# Editing a minibinder against an Acidobacteriota SHSP domain-containing protein

The target is an SHSP domain-containing protein from Acidobacteriota.

Target sequence: MEQKKGTPASEAAASVERVTEPKATIKIEGQEFELDAALAQEDKTLKVVLQPHFASVENANITREVKEGKLTVTIVKRAQHKGAR

Starting minibinder: SEEEEEEEEDELLKDTLRILRRIFRRDYPGEPGMIEAIDRIVDVVDNDEDEDLEEDFNTVFFILKRQSSREARFKAFSIRYLYRLYLRRRRRRQ

All structures and binding effects here are model predictions, and experiments might show something different.

## Helices 1 and 4 along the target's helical face

The first design changes the binder's Thr16 to Asn and Arg26 to Ala. Thr16 grazes the target's Leu39, Thr45 and Val48, while Arg26 forms a salt bridge with its Asp36, near Lys23. Predicted affinity is lower, so the starting design remains the running best. Asn16 settles against Thr45 and Val48, but Ala26 makes no lasting contact. The missing salt bridge is a plausible cost, though either edit could be responsible.

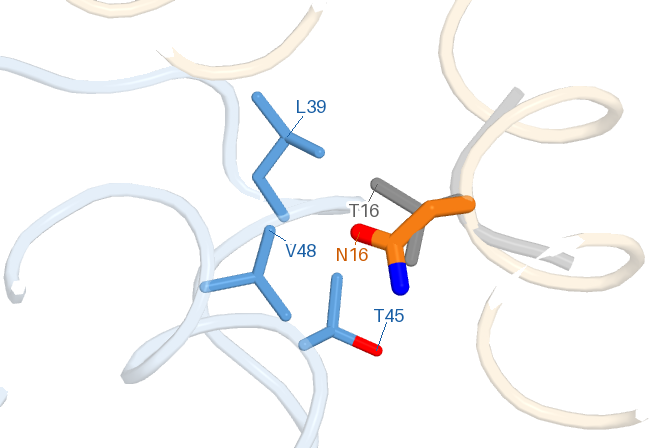
Thr16 to Asn beside the target's Leu39, Thr45 and Val48, with the old side chain gray, the new one orange and target residues blue. Only one of the repeated predictions is pictured each time, with dashes for its possible hydrogen bonds; only those that persist from model to model count as bonds in the text.

Next come Phe62 to Arg, away from the interface in helix 3, and Tyr81 to Asn, replacing a helix 4 ring that rests on the target's Val48. The modelled interface improves, and both edits enter the running best. Arg62 also stays clear of the target, while Asn81 hydrogen-bonds to the Val48 backbone and meets Pro52. A less bulky residue may suit this spot, but an indirect effect of Arg62 cannot be excluded.

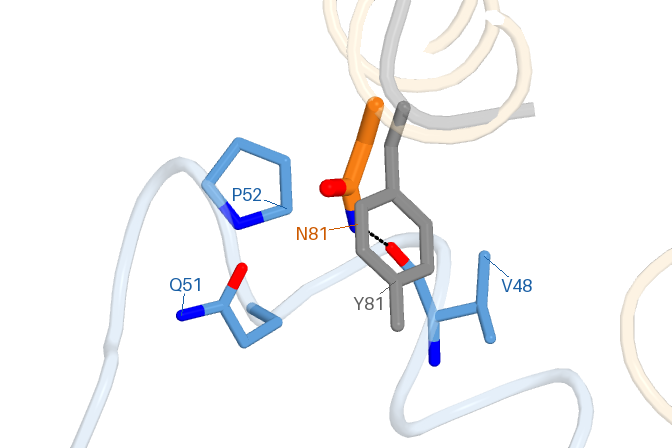
Tyr81 to Asn, with the target's Val48, Gln51 and Pro52.

## Around the target's Asp36 and Leu39

Ile23 to Lys is paired with Glu71 to Tyr. The binder's Ile23 lies against the target's Asp36 and Leu39, and Glu71 forms a salt bridge with the target's Lys23, close to the acidic Glu34 and Asp36. This is a far poorer predicted binder, and the pair is dropped. No reliable pose emerges. Removing an acid and adding a base near the target's lysine may upset the local charge balance.

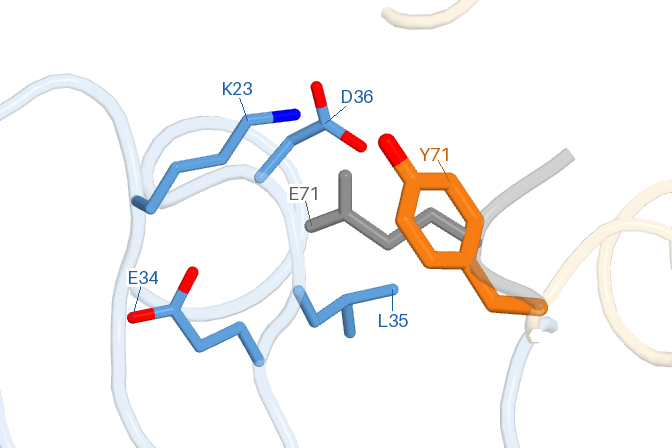
Glu71 to Tyr, laid onto the earlier design's pose, with the target's Lys23, Glu34, Leu35 and Asp36.

A single edit follows, Lys75 to Tyr. The lysine pairs with the target's Asp36 and touches Leu39, but also sits near the like-charged Lys23. Predicted binding is much stronger, and Tyr75 joins the running best. The ring lies against Leu35 and Leu39, and the residue hydrogen-bonds to the Asp36 backbone. Covering hydrophobic surface while shedding a charge repulsion probably outweighs the lost salt bridge.

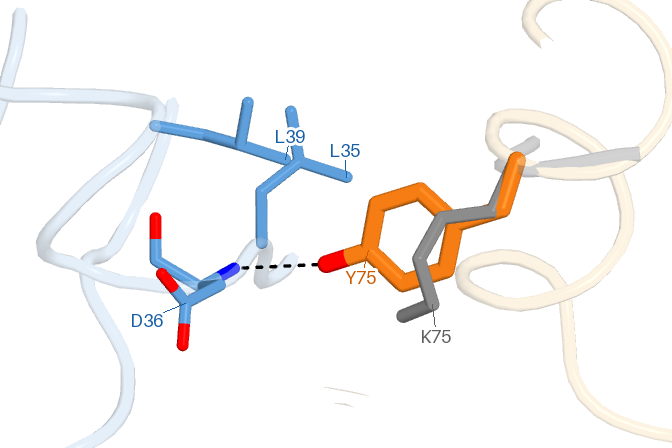
Lys75 to Tyr among the target's Leu35, Asp36 and Leu39.

Tyr75 to Phe now removes that residue's hydroxyl, while Phe77 to Leu replaces a ring resting on the target's Pro52 and His53. The modelled interface deteriorates sharply, and neither edit is kept. Leu77 retains both neighbours, and Phe75 touches Leu35, Leu39 and Val49 but has no hydrogen bond to the Asp36 backbone. That loss is the likelier cause, even though the binder's Glu71 picks up a bond to the same backbone.

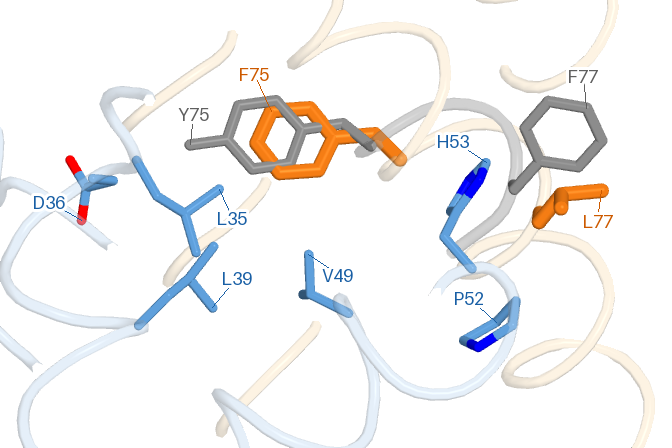
Tyr75 to Phe and Phe77 to Leu, with the target's Leu35, Asp36, Leu39, Val49, Pro52 and His53.

## The target's helix from Lys44 to His53

The next design combines Ile19 to Tyr with Ser78 to Trp. Ile19 sits on the target's Ala38 and Leu39, and Ser78 on its Val49. It is predicted to bind far more weakly and is set aside. Without a dependable pose the cause is uncertain, but one or both rings may be too large to let the helices meet.

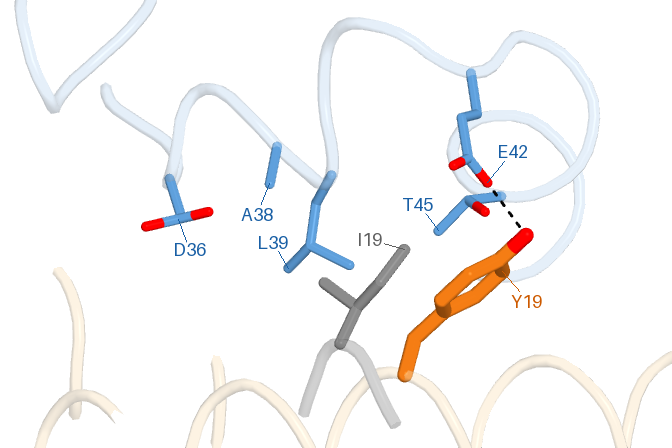
Ile19 to Tyr near the target's Asp36, Ala38, Leu39, Glu42 and Thr45.

Leu12 to Trp and Arg70 to Lys alter opposite ends of the interface. Leu12 nestles against the target's Lys44, Thr45 and Val48, while Arg70 hydrogen-bonds to its Gln31 and lies on Phe33. Predicted affinity is much lower, so the running best stands. Trp12 keeps its neighbours and adds a hydrogen bond to Thr45, whereas Lys70 only brushes Gln31 and Phe33. Looser packing on Phe33 could matter, as could tryptophan's bulk.

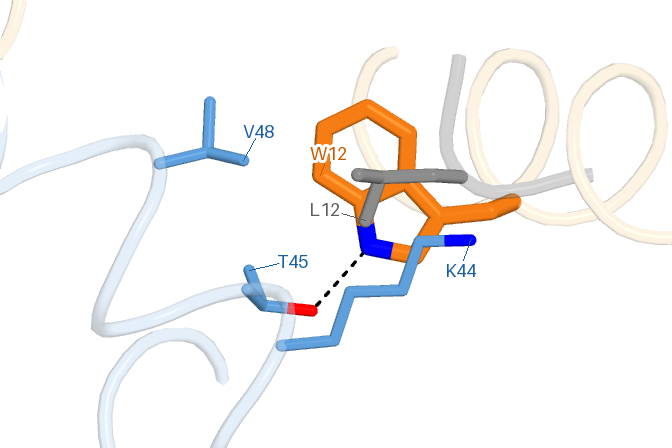
Leu12 to Trp against the target's Lys44, Thr45 and Val48.

Phe77 to Tyr, over the target's Pro52 and His53, comes with Ser78 to Gly, next to its Val49. The result is a better predicted binder and becomes the running best. Tyr77 keeps the same partners, and Gly78 makes only slight contact with Val48 and Val49. The binder's Thr16 now reaches Val48, and Asn81 hydrogen-bonds to that residue's backbone. Removing the serine side chain may let the helices sit closer, though the hydroxyl on Tyr77 could also contribute.

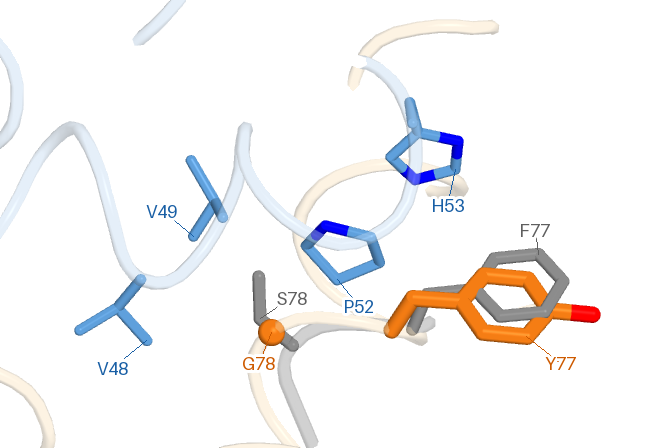
Phe77 to Tyr and Ser78 to Gly, with the target's Val48, Val49, Pro52 and His53.

Leu20 to Phe enlarges a binder residue that just skims the target's Leu39. Predicted binding is about the same, and Leu20 stays. The ring skims Val49 instead, which suggests that this position contributes little directly.

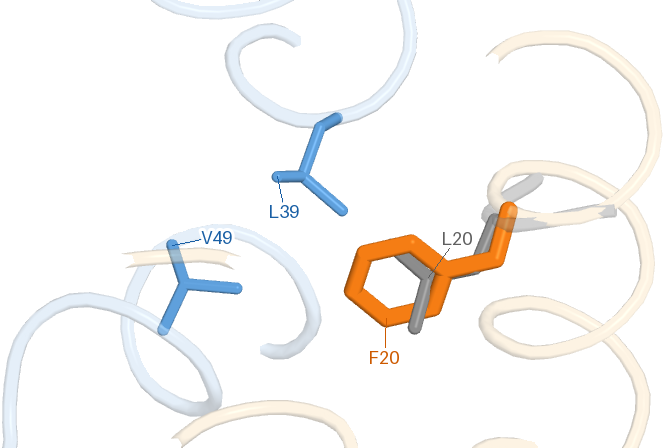
Leu20 to Phe near the target's Leu39 and Val49.

Leu12 to Arg and Leu82 to Phe replace binder leucines that both touch the target's Val48, with Leu12 also covering Lys44 and Thr45. Predicted affinity is lower, and both leucines are retained. Arg12 contacts only the like-charged Lys44, and Phe82 hardly reaches Val48. The binder's Thr16 slips off Val48 too, so poorer coverage of that valine is a reasonable explanation.

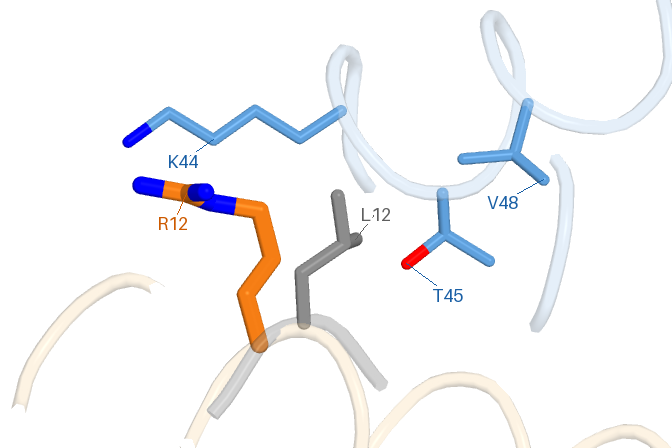
Leu12 to Arg beside the target's Lys44, Thr45 and Val48.

## From the target's strands to Pro52

Ile19 to Asn puts a polar side chain where the binder meets the target's Ala38 and Leu39. The modelled interface is essentially unchanged in quality, and Ile19 remains. Asn19 loses Ala38 but still touches Leu39, so a modestly sized residue seems enough here.

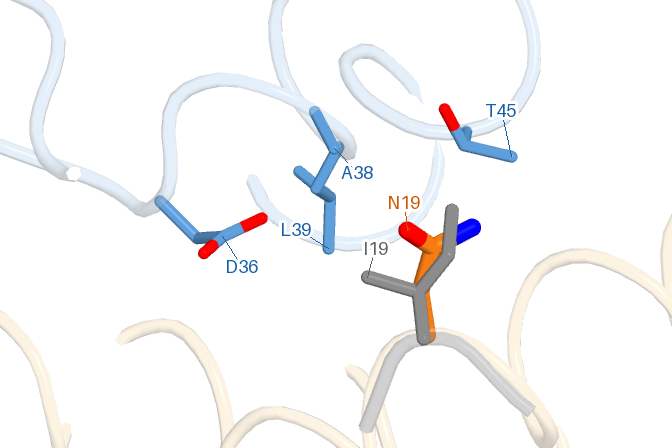
Ile19 to Asn, with the target's Asp36, Ala38, Leu39 and Thr45.

Arg70 to Phe, at the target's Gln31 and Phe33, is tested with Tyr77 to Thr, at its Pro52 and His53. This design is predicted to bind more weakly and is not carried forward. Phe70 keeps only the Phe33 contact. Thr77 hydrogen-bonds to His53 but leaves Pro52, and the binder's Glu71 loses packing against the target's Lys23 and Leu35. Threonine may be too short to span both of tyrosine's partners.

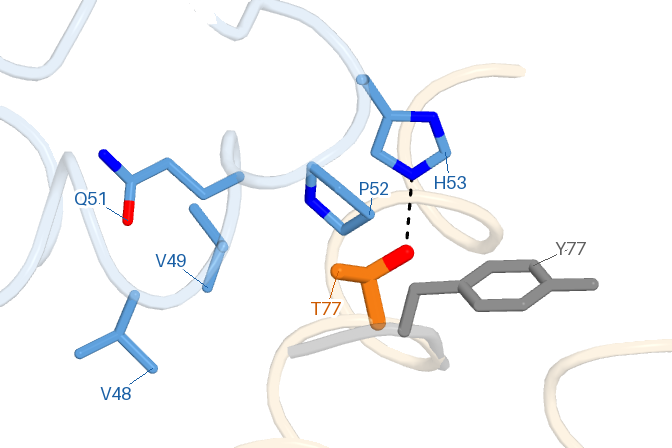
Tyr77 to Thr near the target's Val48, Val49, Gln51, Pro52 and His53.

Ile23 to Trp changes a residue resting on the target's Asp36, and Arg73 to Lys changes one at the fringe of its His53. Predicted binding is weaker, leaving the running best as it is. Both new residues keep the old contacts, while elsewhere some are gained and others lost, including the binder's Phe74 on the target's Val49. These shifts offer no clear explanation.

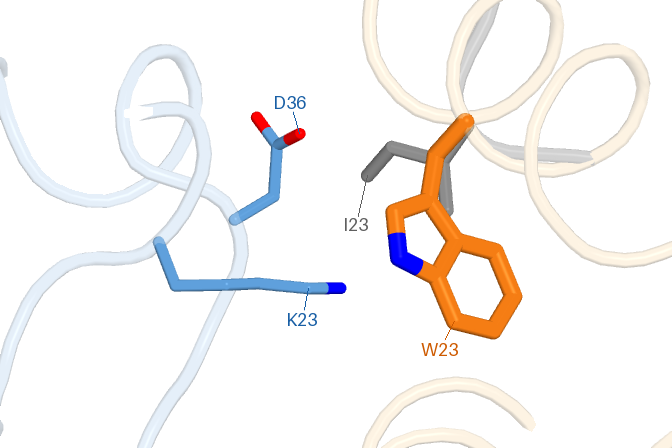
Ile23 to Trp beside the target's Lys23 and Asp36.

Arg70 to Val, made alone, shortens the side chain that reaches the target's Gln31 and Phe33. Predicted affinity holds roughly steady, and Arg70 is kept. Val70 still sits on Phe33 without bonding to Gln31, so that hydrogen bond appears dispensable.

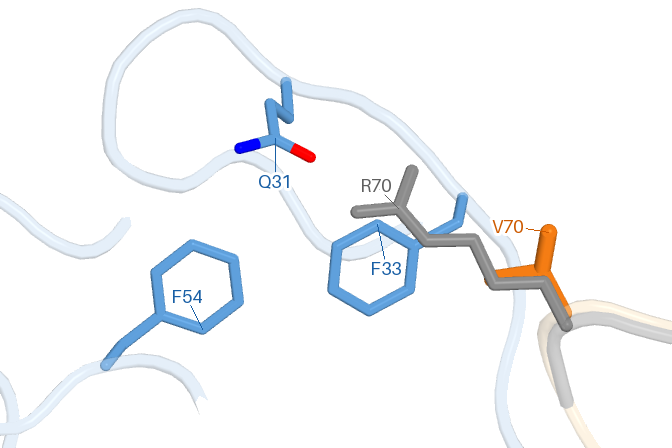
Arg70 to Val, with the target's Gln31, Phe33 and Phe54.

Ile23 to Arg, beside the target's Asp36, is combined with Tyr77 to Leu, on its Pro52 and His53. The design is a comparable predicted binder and does not replace the running best. Arg23 hydrogen-bonds to the target's Pro22 backbone and forms a salt bridge with Asp36, but the binder's Arg26 loses its own, so one may simply substitute for the other. Leu77 keeps both partners. Its apparent tolerance here points to Phe75 as the main cost when those two appeared together.

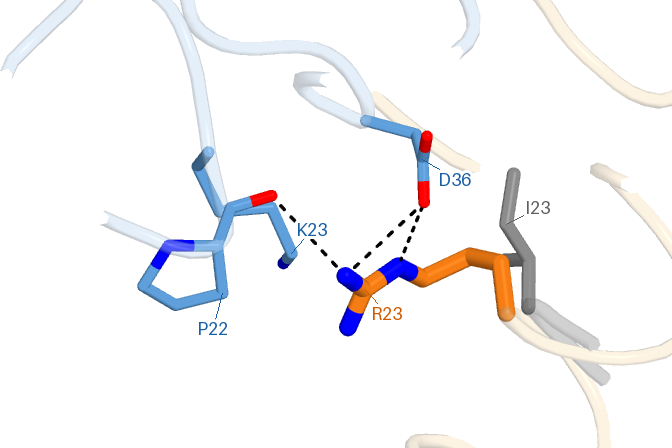
Ile23 to Arg, with the target's Pro22, Lys23 and Asp36.

## Both sides of the target's Val48

Leu12 to Lys alters the contact with the target's Lys44, Thr45 and Val48, while Asn81 to Met replaces the residue bonded to the Val48 backbone. Predicted binding is little changed, and neither edit is adopted. Lys12 touches Lys44 and Val48, Met81 lies on Val48 and Pro52, and the binder's Asp15 gains a salt bridge with Lys44. A positive charge at position 12 thus seems tolerable when Val48 stays covered.

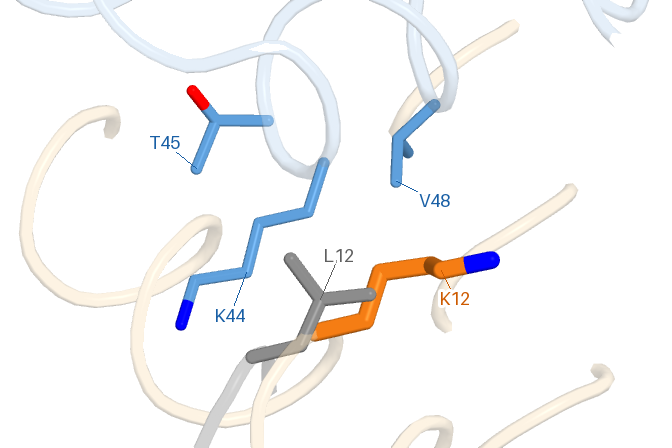
Leu12 to Lys against the target's Lys44, Thr45 and Val48.

Asn81 to Asp swaps the amide bonded to the target's Val48 backbone for an acid. Predicted affinity is about level, so Asn81 stays. Asp81 loses the bond and only grazes Val48 and Pro52. The earlier gain therefore probably owes more to removing Tyr81, or to Arg62, than to this hydrogen bond.

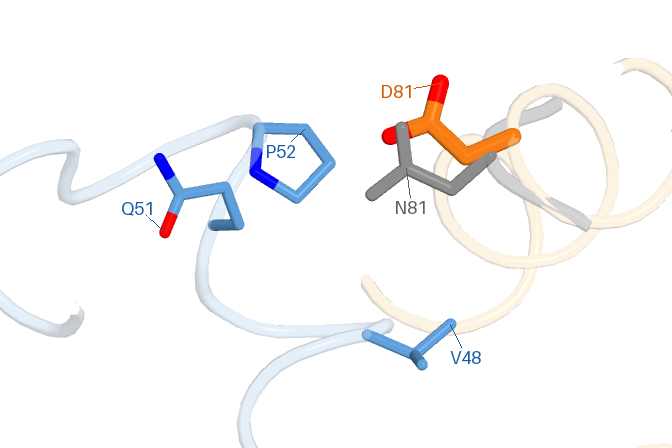
Asn81 to Asp near the target's Val48, Gln51 and Pro52.

## What this target wants from a binder

The best design overall carries Phe62 to Arg, Lys75 to Tyr, Phe77 to Tyr, Ser78 to Gly and Tyr81 to Asn. It has a confidently modelled interface and is predicted to bind far more tightly than the start.

Final sequence: SEEEEEEEEDELLKDTLRILRRIFRRDYPGEPGMIEAIDRIVDVVDNDEDEDLEEDFNTVFRILKRQSSREARFYAYGIRNLYRLYLRRRRRRQ

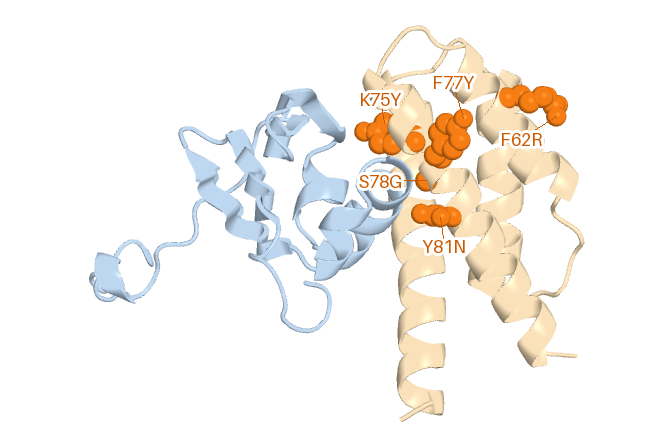
The whole final complex, with the target pale blue, the binder pale orange and side chains that differ from the start as orange spheres.

The predictions favor a hydrophobic contact centred on binder helix 4. The clearest preference is for tyrosine at position 75, covering the target's Leu35 and bonding to its Asp36 backbone. The binder's Phe74, never edited, sits among the target's Phe33, Leu35, Val49, Leu50, His53 and Phe54. Position 77 appears to need enough bulk to span Pro52 and His53, while position 78 seems best kept very small.

Around this centre, the predictions favor leucines at binder positions 12 and 82 covering the target's Val48, a residue at 70 that rests on Phe33, acids at 27 and 71 facing the target's Lys23, and an arginine within reach of Asp36. Positions 19, 20 and 81 accept some variety. Lysine at 75 is best avoided. So, more tentatively, are tryptophan at 12, 23 or 78, tyrosine at 19 or 71 and phenylalanine at 75, each seen only alongside another edit in a poorer predicted binder.